Tuning a minibinder against an LpdD-like protein

The starting design is a 94-residue minibinder that lays one strand and two helices against its target, the LpdD-like chaperone-like domain-containing protein from Candidatus Hadarchaeia. All structures and binding outcomes here are computed, not measured.

Target: MEESCLRISVGKGKHRVQLALLLAGKDIVTVISGGDHPHVGAVAVAISRPSRKNPDKLSATSSTFTLVGHKDDVVAKSASEELARELNRVVVVSAGIHLNNASEIDIQELVQNSQRAVKKAINILKKRTDLKS

Starting design: GDDDEEVEISPDNTDFFSIFREQFESAPKEDKRKISIAAKASAAVLMAAMRGYPKNSKLRALAKEMIKAIAKRFNLSEKEVKELEKELEEIRKQ

Modelled complex:
Amino acid sequence: MEESCLRISVGKGKHRVQLALLLAGKDIVTVISGGDHPHVGAVAVAISRPSRKNPDKLSATSSTFTLVGHKDDVVAKSASEELARELNRVVVVSAGIHLNNASEIDIQELVQNSQRAVKKAINILKKRTDLKS
Amino acid sequence: GDDDEEVEISPDNTDFFSIFREQFESAPKEDKRKISIAAKASAAVLMAAMRGYPKNSKLRALAKEMIKAIAKRFNLSEKEVKELEKELEEIRKQ
């Protein structure tokens, strides 16, 4: 069944981040949201490719469409590249994290929770794709 | 740490589209340019998801509903809506 949706929540309260991930055929589509007023702040598309330094490893190349702020574009870019590299697939990420009057610590928590959600998704998907690939 | 993590796997793709719809419907109304950009980004995510399931009639019906919701939420012109519907139809033909 390749039609299921994976949903991951990391963190609590104003630092909570949600990730929803869809396997769209060979491609991956992901929505990352968090904070007190979720939105669409950036969209990134990433593809995997052989690493220039070590052709036996994968790296990723991405393009980002930024709507607001540079934090959503950093999250979308980083998530799309990590997902693409680790899963060897084309990835689209929509990221929208918003917290009114966010401190530097709040921003760090939200970014870290986004990274945790992505790593959890990769781990789950590697276990599932090992059975299917 | 791990006690603040929750994982859920839905049996079909309608849960993904519901989550995505919630995201764009809660976006604040600001200026017209930001609204247009947000609508285009939302549509791009929707179209990318539909490329994975071009012949699933259930998901196509939901995608049409979401195009209407995007159009209403972001005040898209009739031309912009037709462009989104045309892209959805091109995906269906694949």
């Amino acid at each position: 069944m390749e039609e299921s949706c994976l949903r991951i929540s990391v963190g609590k309260g104003k630092h909570r981040v949600q990730l929803a991930l869809l396997l769209a055929g060979k491609d991956i589509v992901t929505v990352i949201s968090g904070g007190d007023h979720p939105h669409v702040g950036a969209v990134a598309v990433a593809i995997s490719r052989p690493s220039r330094k070590n052709p036996d490893k994968l790296s990723a190349t991405s393009s980002t469409f930024t709507l607001v702020g540079h934090k959503d574009d950093v999250v979308a870019k980083s998530a799309s590249e990590e997902l693409a590299r680790e899963l060897n697939r084309v990835v689209v990420v929509s990221a929208g994290i918003h917290l009114n009057n966010a401190s530097e610590i709040d921003i760090q928590e939200l970014v870290q929770n986004s990274q945790r959600a992505v790593k959890k998704a990769i781990n789950i998907l590697k276990k599932r794709t090992d059975l299917k690939s | 740490g791990d006690d603040d993590e929750e994982v859920e796997i839905s049996p079909d793709n309608t849960d993904f589209f519901s989550i995505f719809r919630e995201q764009f419907e809660s976006a604040p109304k600001e200026d017209k340019r930001k609204i247009s950009i947000a609508a285009k980004a939302s549509a791009a995510v929707l179209m990318a998801a539909m490329r994975g399931y071009p012949k699933n009639s259930k998901l196509r019906a939901l995608a049409k509903e979401m195009i209407k919701a995007i159009a209403k939420r972001f005040n898209l012109s009739e031309k912009e809506v037709k462009e989104l519907e045309k892209e959805l139809e091109e995906i269906r033909k694949q």

The binder's strand pairs backbone to backbone with target C5, R7 and S9, while its acidic D4, E5 and E8 meet a set of basic target residues, R116, K120 and R7. The first helix sets F16 into a hydrophobic patch that includes target A20, L22, V29 and V31. The second rests I37 on target L67 and V45 on target V43. Each trial alters the best design so far, called the template.

Does A38I/V45E make binding stronger or weaker? Prediction: weaker. In the template, binder V45 sits against target V43 and binder A38 grazes target L67. The variant cannot be placed reliably on the target. Pressing a charge against a hydrophobic surface is a plausible cause, though the bulkier isoleucine may contribute.

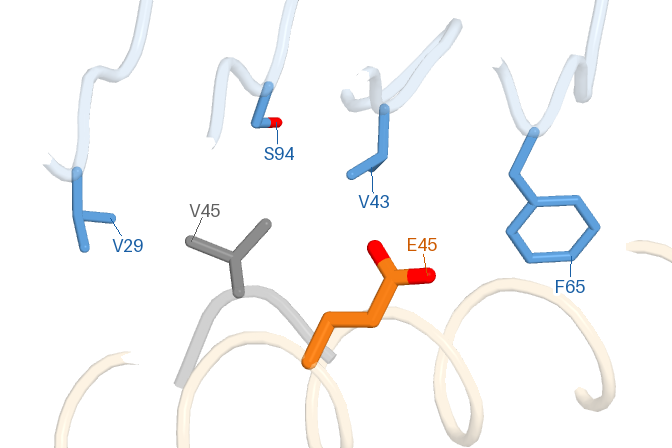
V45E laid onto the template's pose, with the old side chain gray, the new one orange and target V29, V43, F65 and S94 blue. Only one of the repeated predictions is pictured each time, with dashes for its possible hydrogen bonds; only those that persist from model to model count as bonds in the text.

Does F16S/P28Q hold onto the target as well as the template does? Prediction: no, it holds on less well. Again no dependable binding arrangement emerges. Binder P28 has no lasting target contact, so suspicion falls on F16S: a small, polar serine cannot cover the hydrophobic patch as a phenyl ring does.

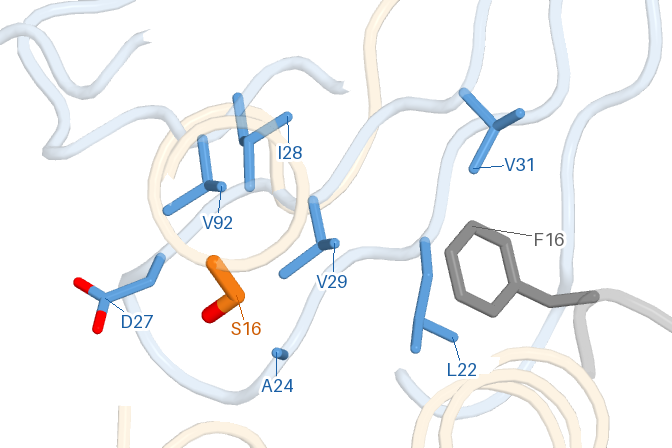
F16S laid onto the template's pose, near target L22, V29 and V31.

Would ordering P11K/A27T give me a better binder? Prediction: yes, a better binder. Binder A27 only brushes target H39, whereas threonine, which brings a hydroxyl, hydrogen bonds to the backbone of target V40. Binder position 11 trades a faint contact with target S4 for one with E3. The new bond may explain the gain, but neither substitution is tested alone. Both join the template.

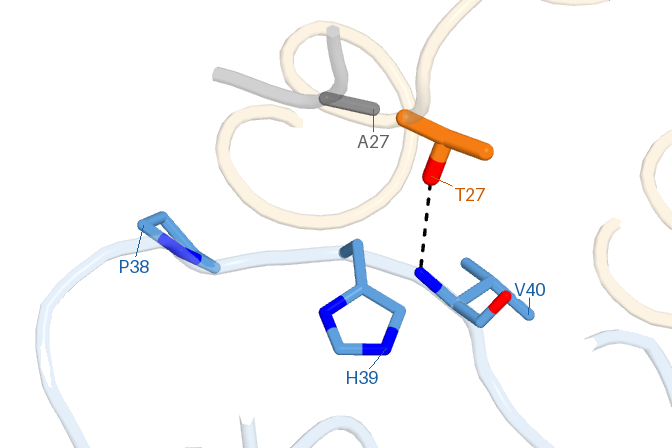
A27T beside target P38, H39 and V40.

Is binding stronger or weaker with E8I/N13K? Prediction: stronger. Binder position 8 keeps its backbone bond to target R7 but gives up the salt bridge, and binder K13 lies against target E3, S4 and L22 as the asparagine did. Lysine may suit the acidic E3, though these contacts do not settle the cause. Both substitutions carry forward.

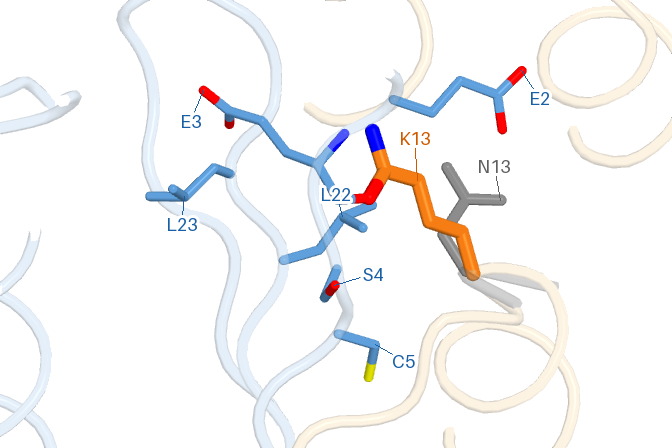
N13K among target E3, S4 and L22.

Does G1N keep the template's grip on the target? Prediction: yes, and it holds even better. The binder's first residue bonds through its backbone to target R116 either way. Elsewhere, binder E5, Q23 and K34 gain contacts with target V10, V31 and L67 respectively, while binder D15 loses a salt bridge to target R7. Nothing local explains the improvement, but N1 enters the template.

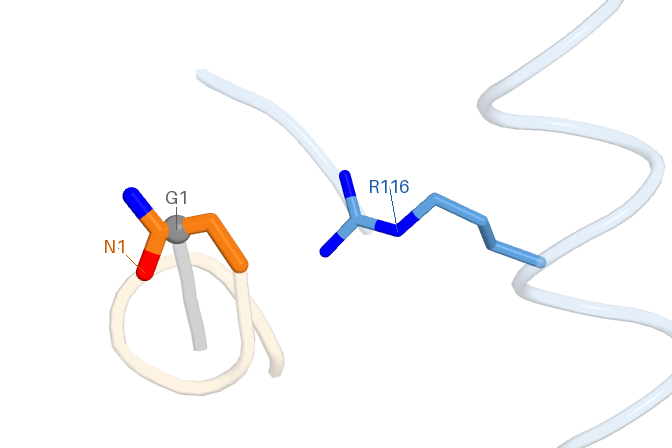
G1N next to target R116.

Would K13L give me a better binder than I have now? Prediction: no, an equivalent one. In this template, binder K13 forms a salt bridge with target E3 and touches L22. Leucine loses both interactions and lies against target E3 and S4, suggesting that the positive charge is dispensable. The template keeps K13.

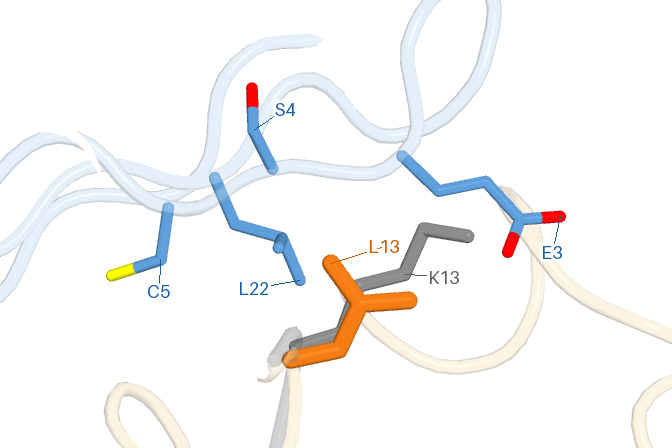
K13L with target E3, S4, C5 and L22.

Which word fits the binding of E5K/F16Y, stronger or weaker? Prediction: much weaker. The variant has no trustworthy placement, so only the old contacts offer clues. Binder E5 pairs with target R116 and K120, which would tend to repel a lysine. Tyrosine at binder position 16 would bring a hydroxyl into the hydrophobic patch, where it may lack a partner. Either could be responsible.

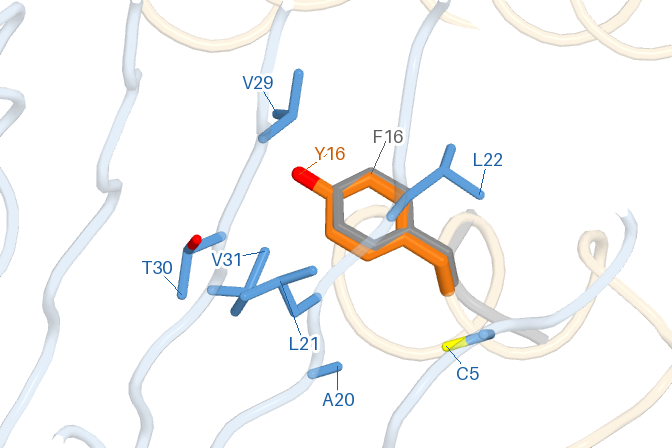
F16Y amid target A20, L22, V29 and V31.

Does D2E/E6K hold on as well as the template? Prediction: no, less well. Binder position 2 still skims target R116, and position 6 keeps its backbone bond to target S9. Farther off, binder Q23 loses its packing against target V31, and binder K34 its bond to target L67. Added positive charge near a basic surface may be the trouble, although the local contacts show no change.

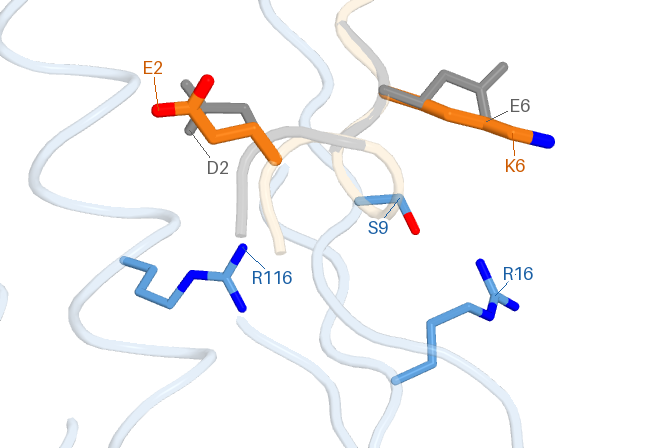
E6K and D2E near target S9, R16 and R116.

Would ordering K34Q get me a better binder? Prediction: yes, a better one. The binder's lysine rests on target L67 and bonds to its backbone, while glutamine settles against neighboring V68 instead. A neutral side chain may be easier to accommodate beside these hydrophobic loop residues, even at the cost of a hydrogen bond. Q34 is kept.

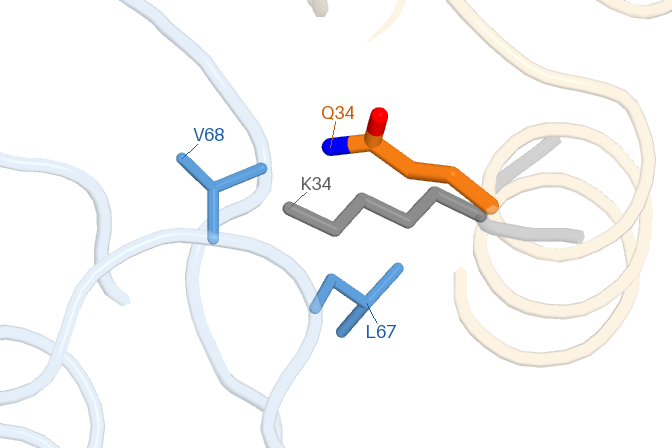
K34Q beside target L67 and V68.

Does D12S/I37V strengthen or weaken binding? Prediction: it weakens it greatly. Binder position 12 stays in marginal contact with target C5, and valine at binder position 37 keeps target L67 while adding T66. Binder Y53 loses its packing against target L23, but other contacts appear. The contacts do not account for so large a drop.

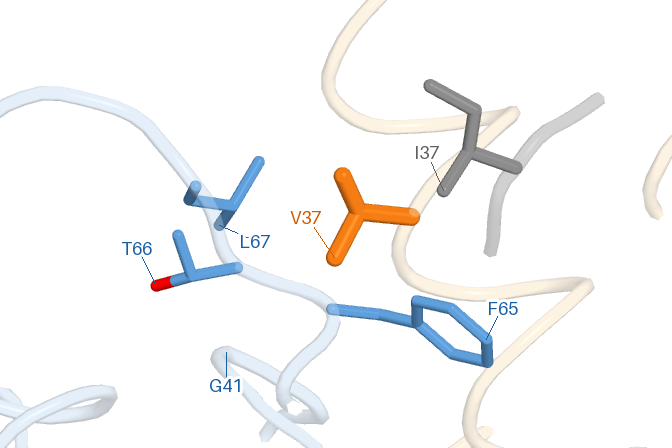
I37V near target F65, T66 and L67.

Does S26N/G52S hold the target as firmly as before? Prediction: no, far less firmly. Binder S26 nestles against target H37 and P38, with a backbone hydrogen bond to H37, whereas asparagine only grazes that loop. Binder S52 gains a bond to the backbone of target A24, yet binder F16 and T27 lose some packing. Either larger side chain may disturb how the helices sit.

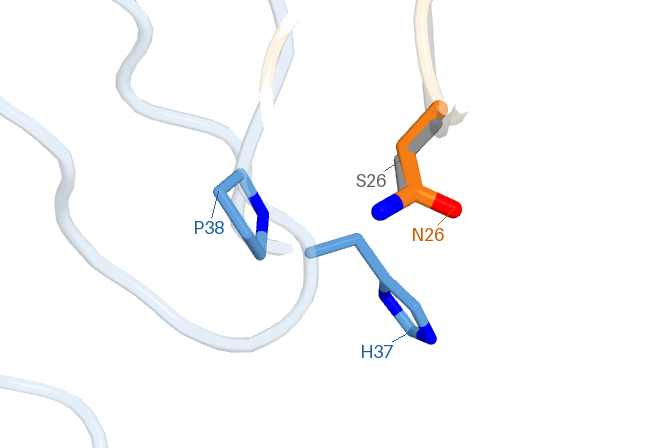
S26N beside target H37 and P38.

Would D2P be a better binder to order? Prediction: no, an equivalent one. Binder D2 has no persistent contact here, and proline scarcely reaches target R116, so there seems little to gain or lose. The template is unchanged.

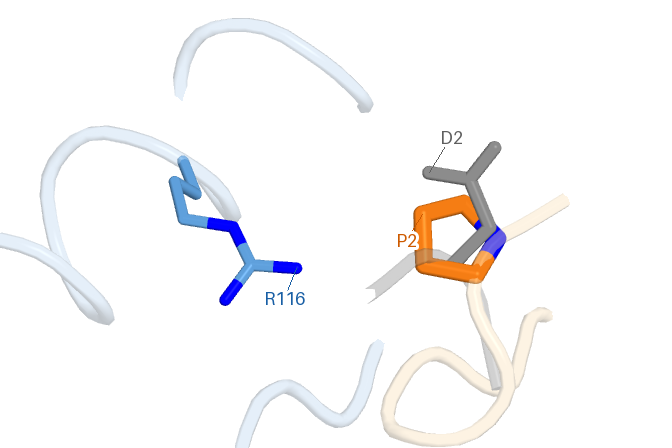
D2P near target R116.

Is D4K/S26N a stronger or weaker binder? Prediction: far weaker. Lysine at binder position 4 retains the backbone pairing with target G11. It loses the aspartate's additional bond to G11, its packing on target G11 and K12, and its salt bridge to target R116. Binder N26 this time bonds to the backbone of target P38. Charge reversal is a likely cost, but S26N also appears in the earlier steep loss, so the blame cannot be assigned.

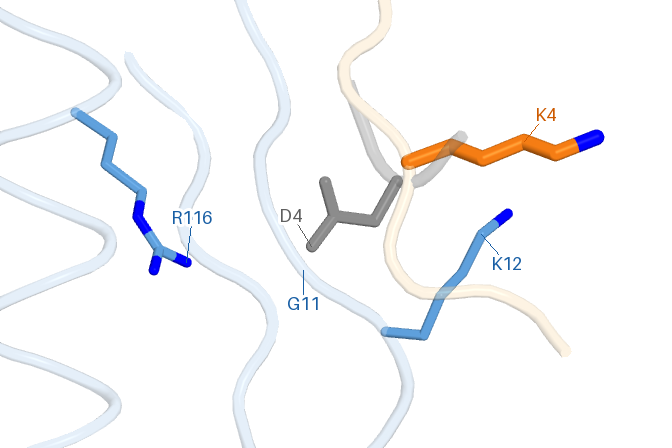
D4K with target G11, K12 and R116.

Does I8E/I35N hold on as well as the template? Prediction: yes, and even better. Glutamate returns to binder position 8 and restores the salt bridge with target R7, while binder S10 gains a backbone bond to target S4. Binder position 35 has no stable contact before or after. Better strand pairing may help, but an earlier improvement removed this same salt bridge, so it cannot simply take the credit. Both substitutions are kept.

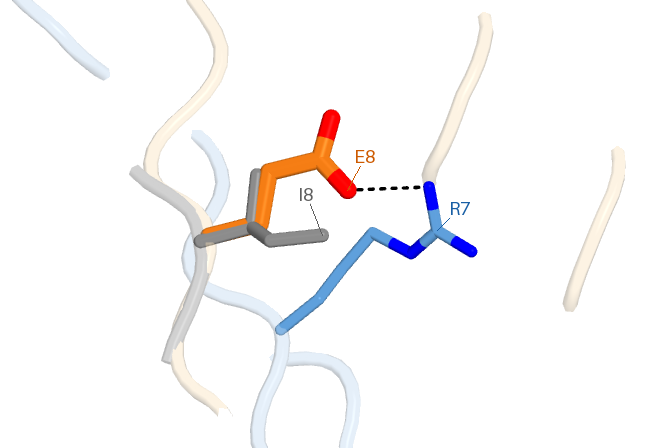
I8E beside target R7.

Would ordering S10T improve on what I have? Prediction: no, it is about equal. Threonine preserves the backbone bonds to target S4 and C5 and adds some packing on C5. The backbone appears to do the work here, and the template keeps serine.

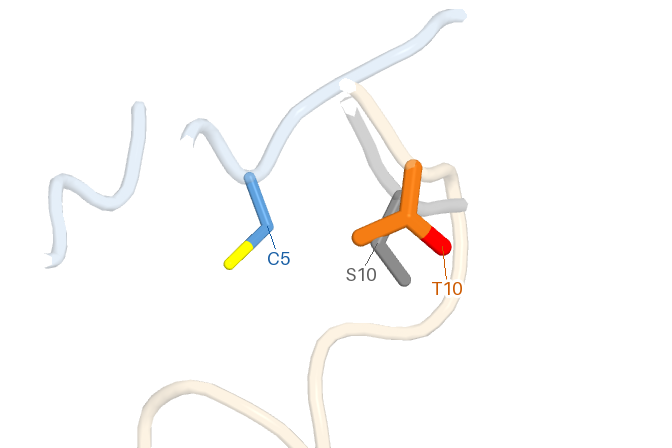
S10T next to target C5.

On the current template, does D2P make binding stronger or weaker? Prediction: neither, about equal. Aspartate and proline both make only glancing contact with target R116, which again suggests a tolerant position. D2 stays.

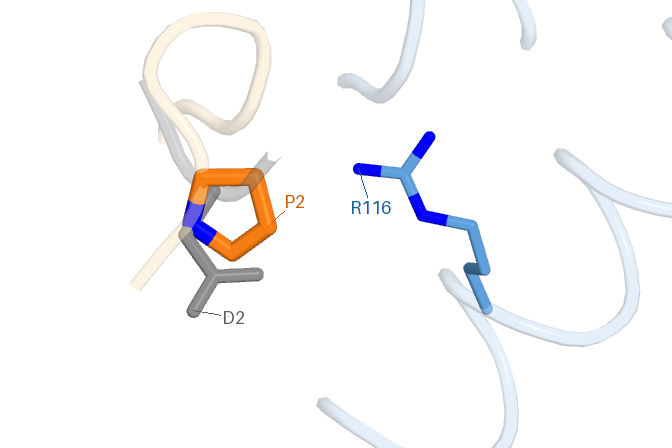
D2P alongside target R116.

The best design overall carries G1N/P11K/N13K/A27T/K34Q/I35N, with position 8 back at its original glutamate. It is predicted to bind far better than the starting design, through a confidently modelled interface.

Final design: NDDDEEVEISKDKTDFFSIFREQFESTPKEDKRQNSIAAKASAAVLMAAMRGYPKNSKLRALAKEMIKAIAKRFNLSEKEVKELEKELEEIRKQ

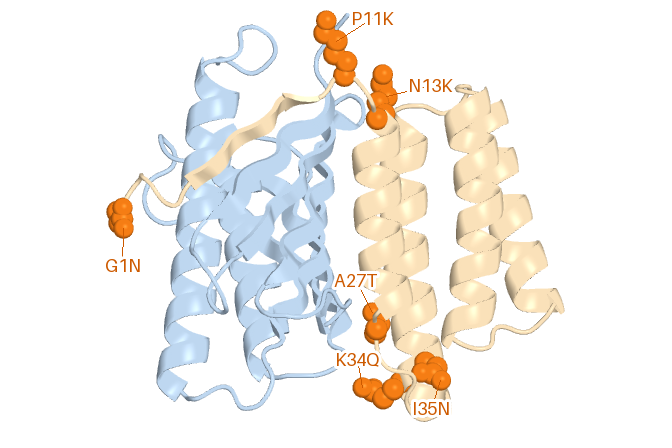
The final complex, with the target pale blue, the binder pale orange and side chains that differ from the start as orange spheres.

For this target, the predictions favor a binder strand and adjoining loop that pair along target S4 to G11, with acidic side chains at binder positions 4 and 5 facing the basic patch of target R116 and K120. They also favor hydrophobic coverage: binder F16 on the patch around target L22 and V31, binder I37 on target L67, binder V45 on target V43, and binder Y53 against target L22 to A24.

Around that center, the favored designs place a small serine at binder position 26 and a hydrogen-bonding threonine at 27 beside target P38 to V40, where binder Q23 adds further hydrogen bonds. Glutamine is preferred to lysine at binder position 34, while positions 2, 10 and 13 tolerate the single substitutions tried. The predictions argue against lysine at binder positions 4 to 6, serine or tyrosine at 16, glutamate at 45, larger residues at 26 and 52, and even the mild-looking D12S/I37V. Each of those warnings comes from paired substitutions, so none is proof against one residue alone.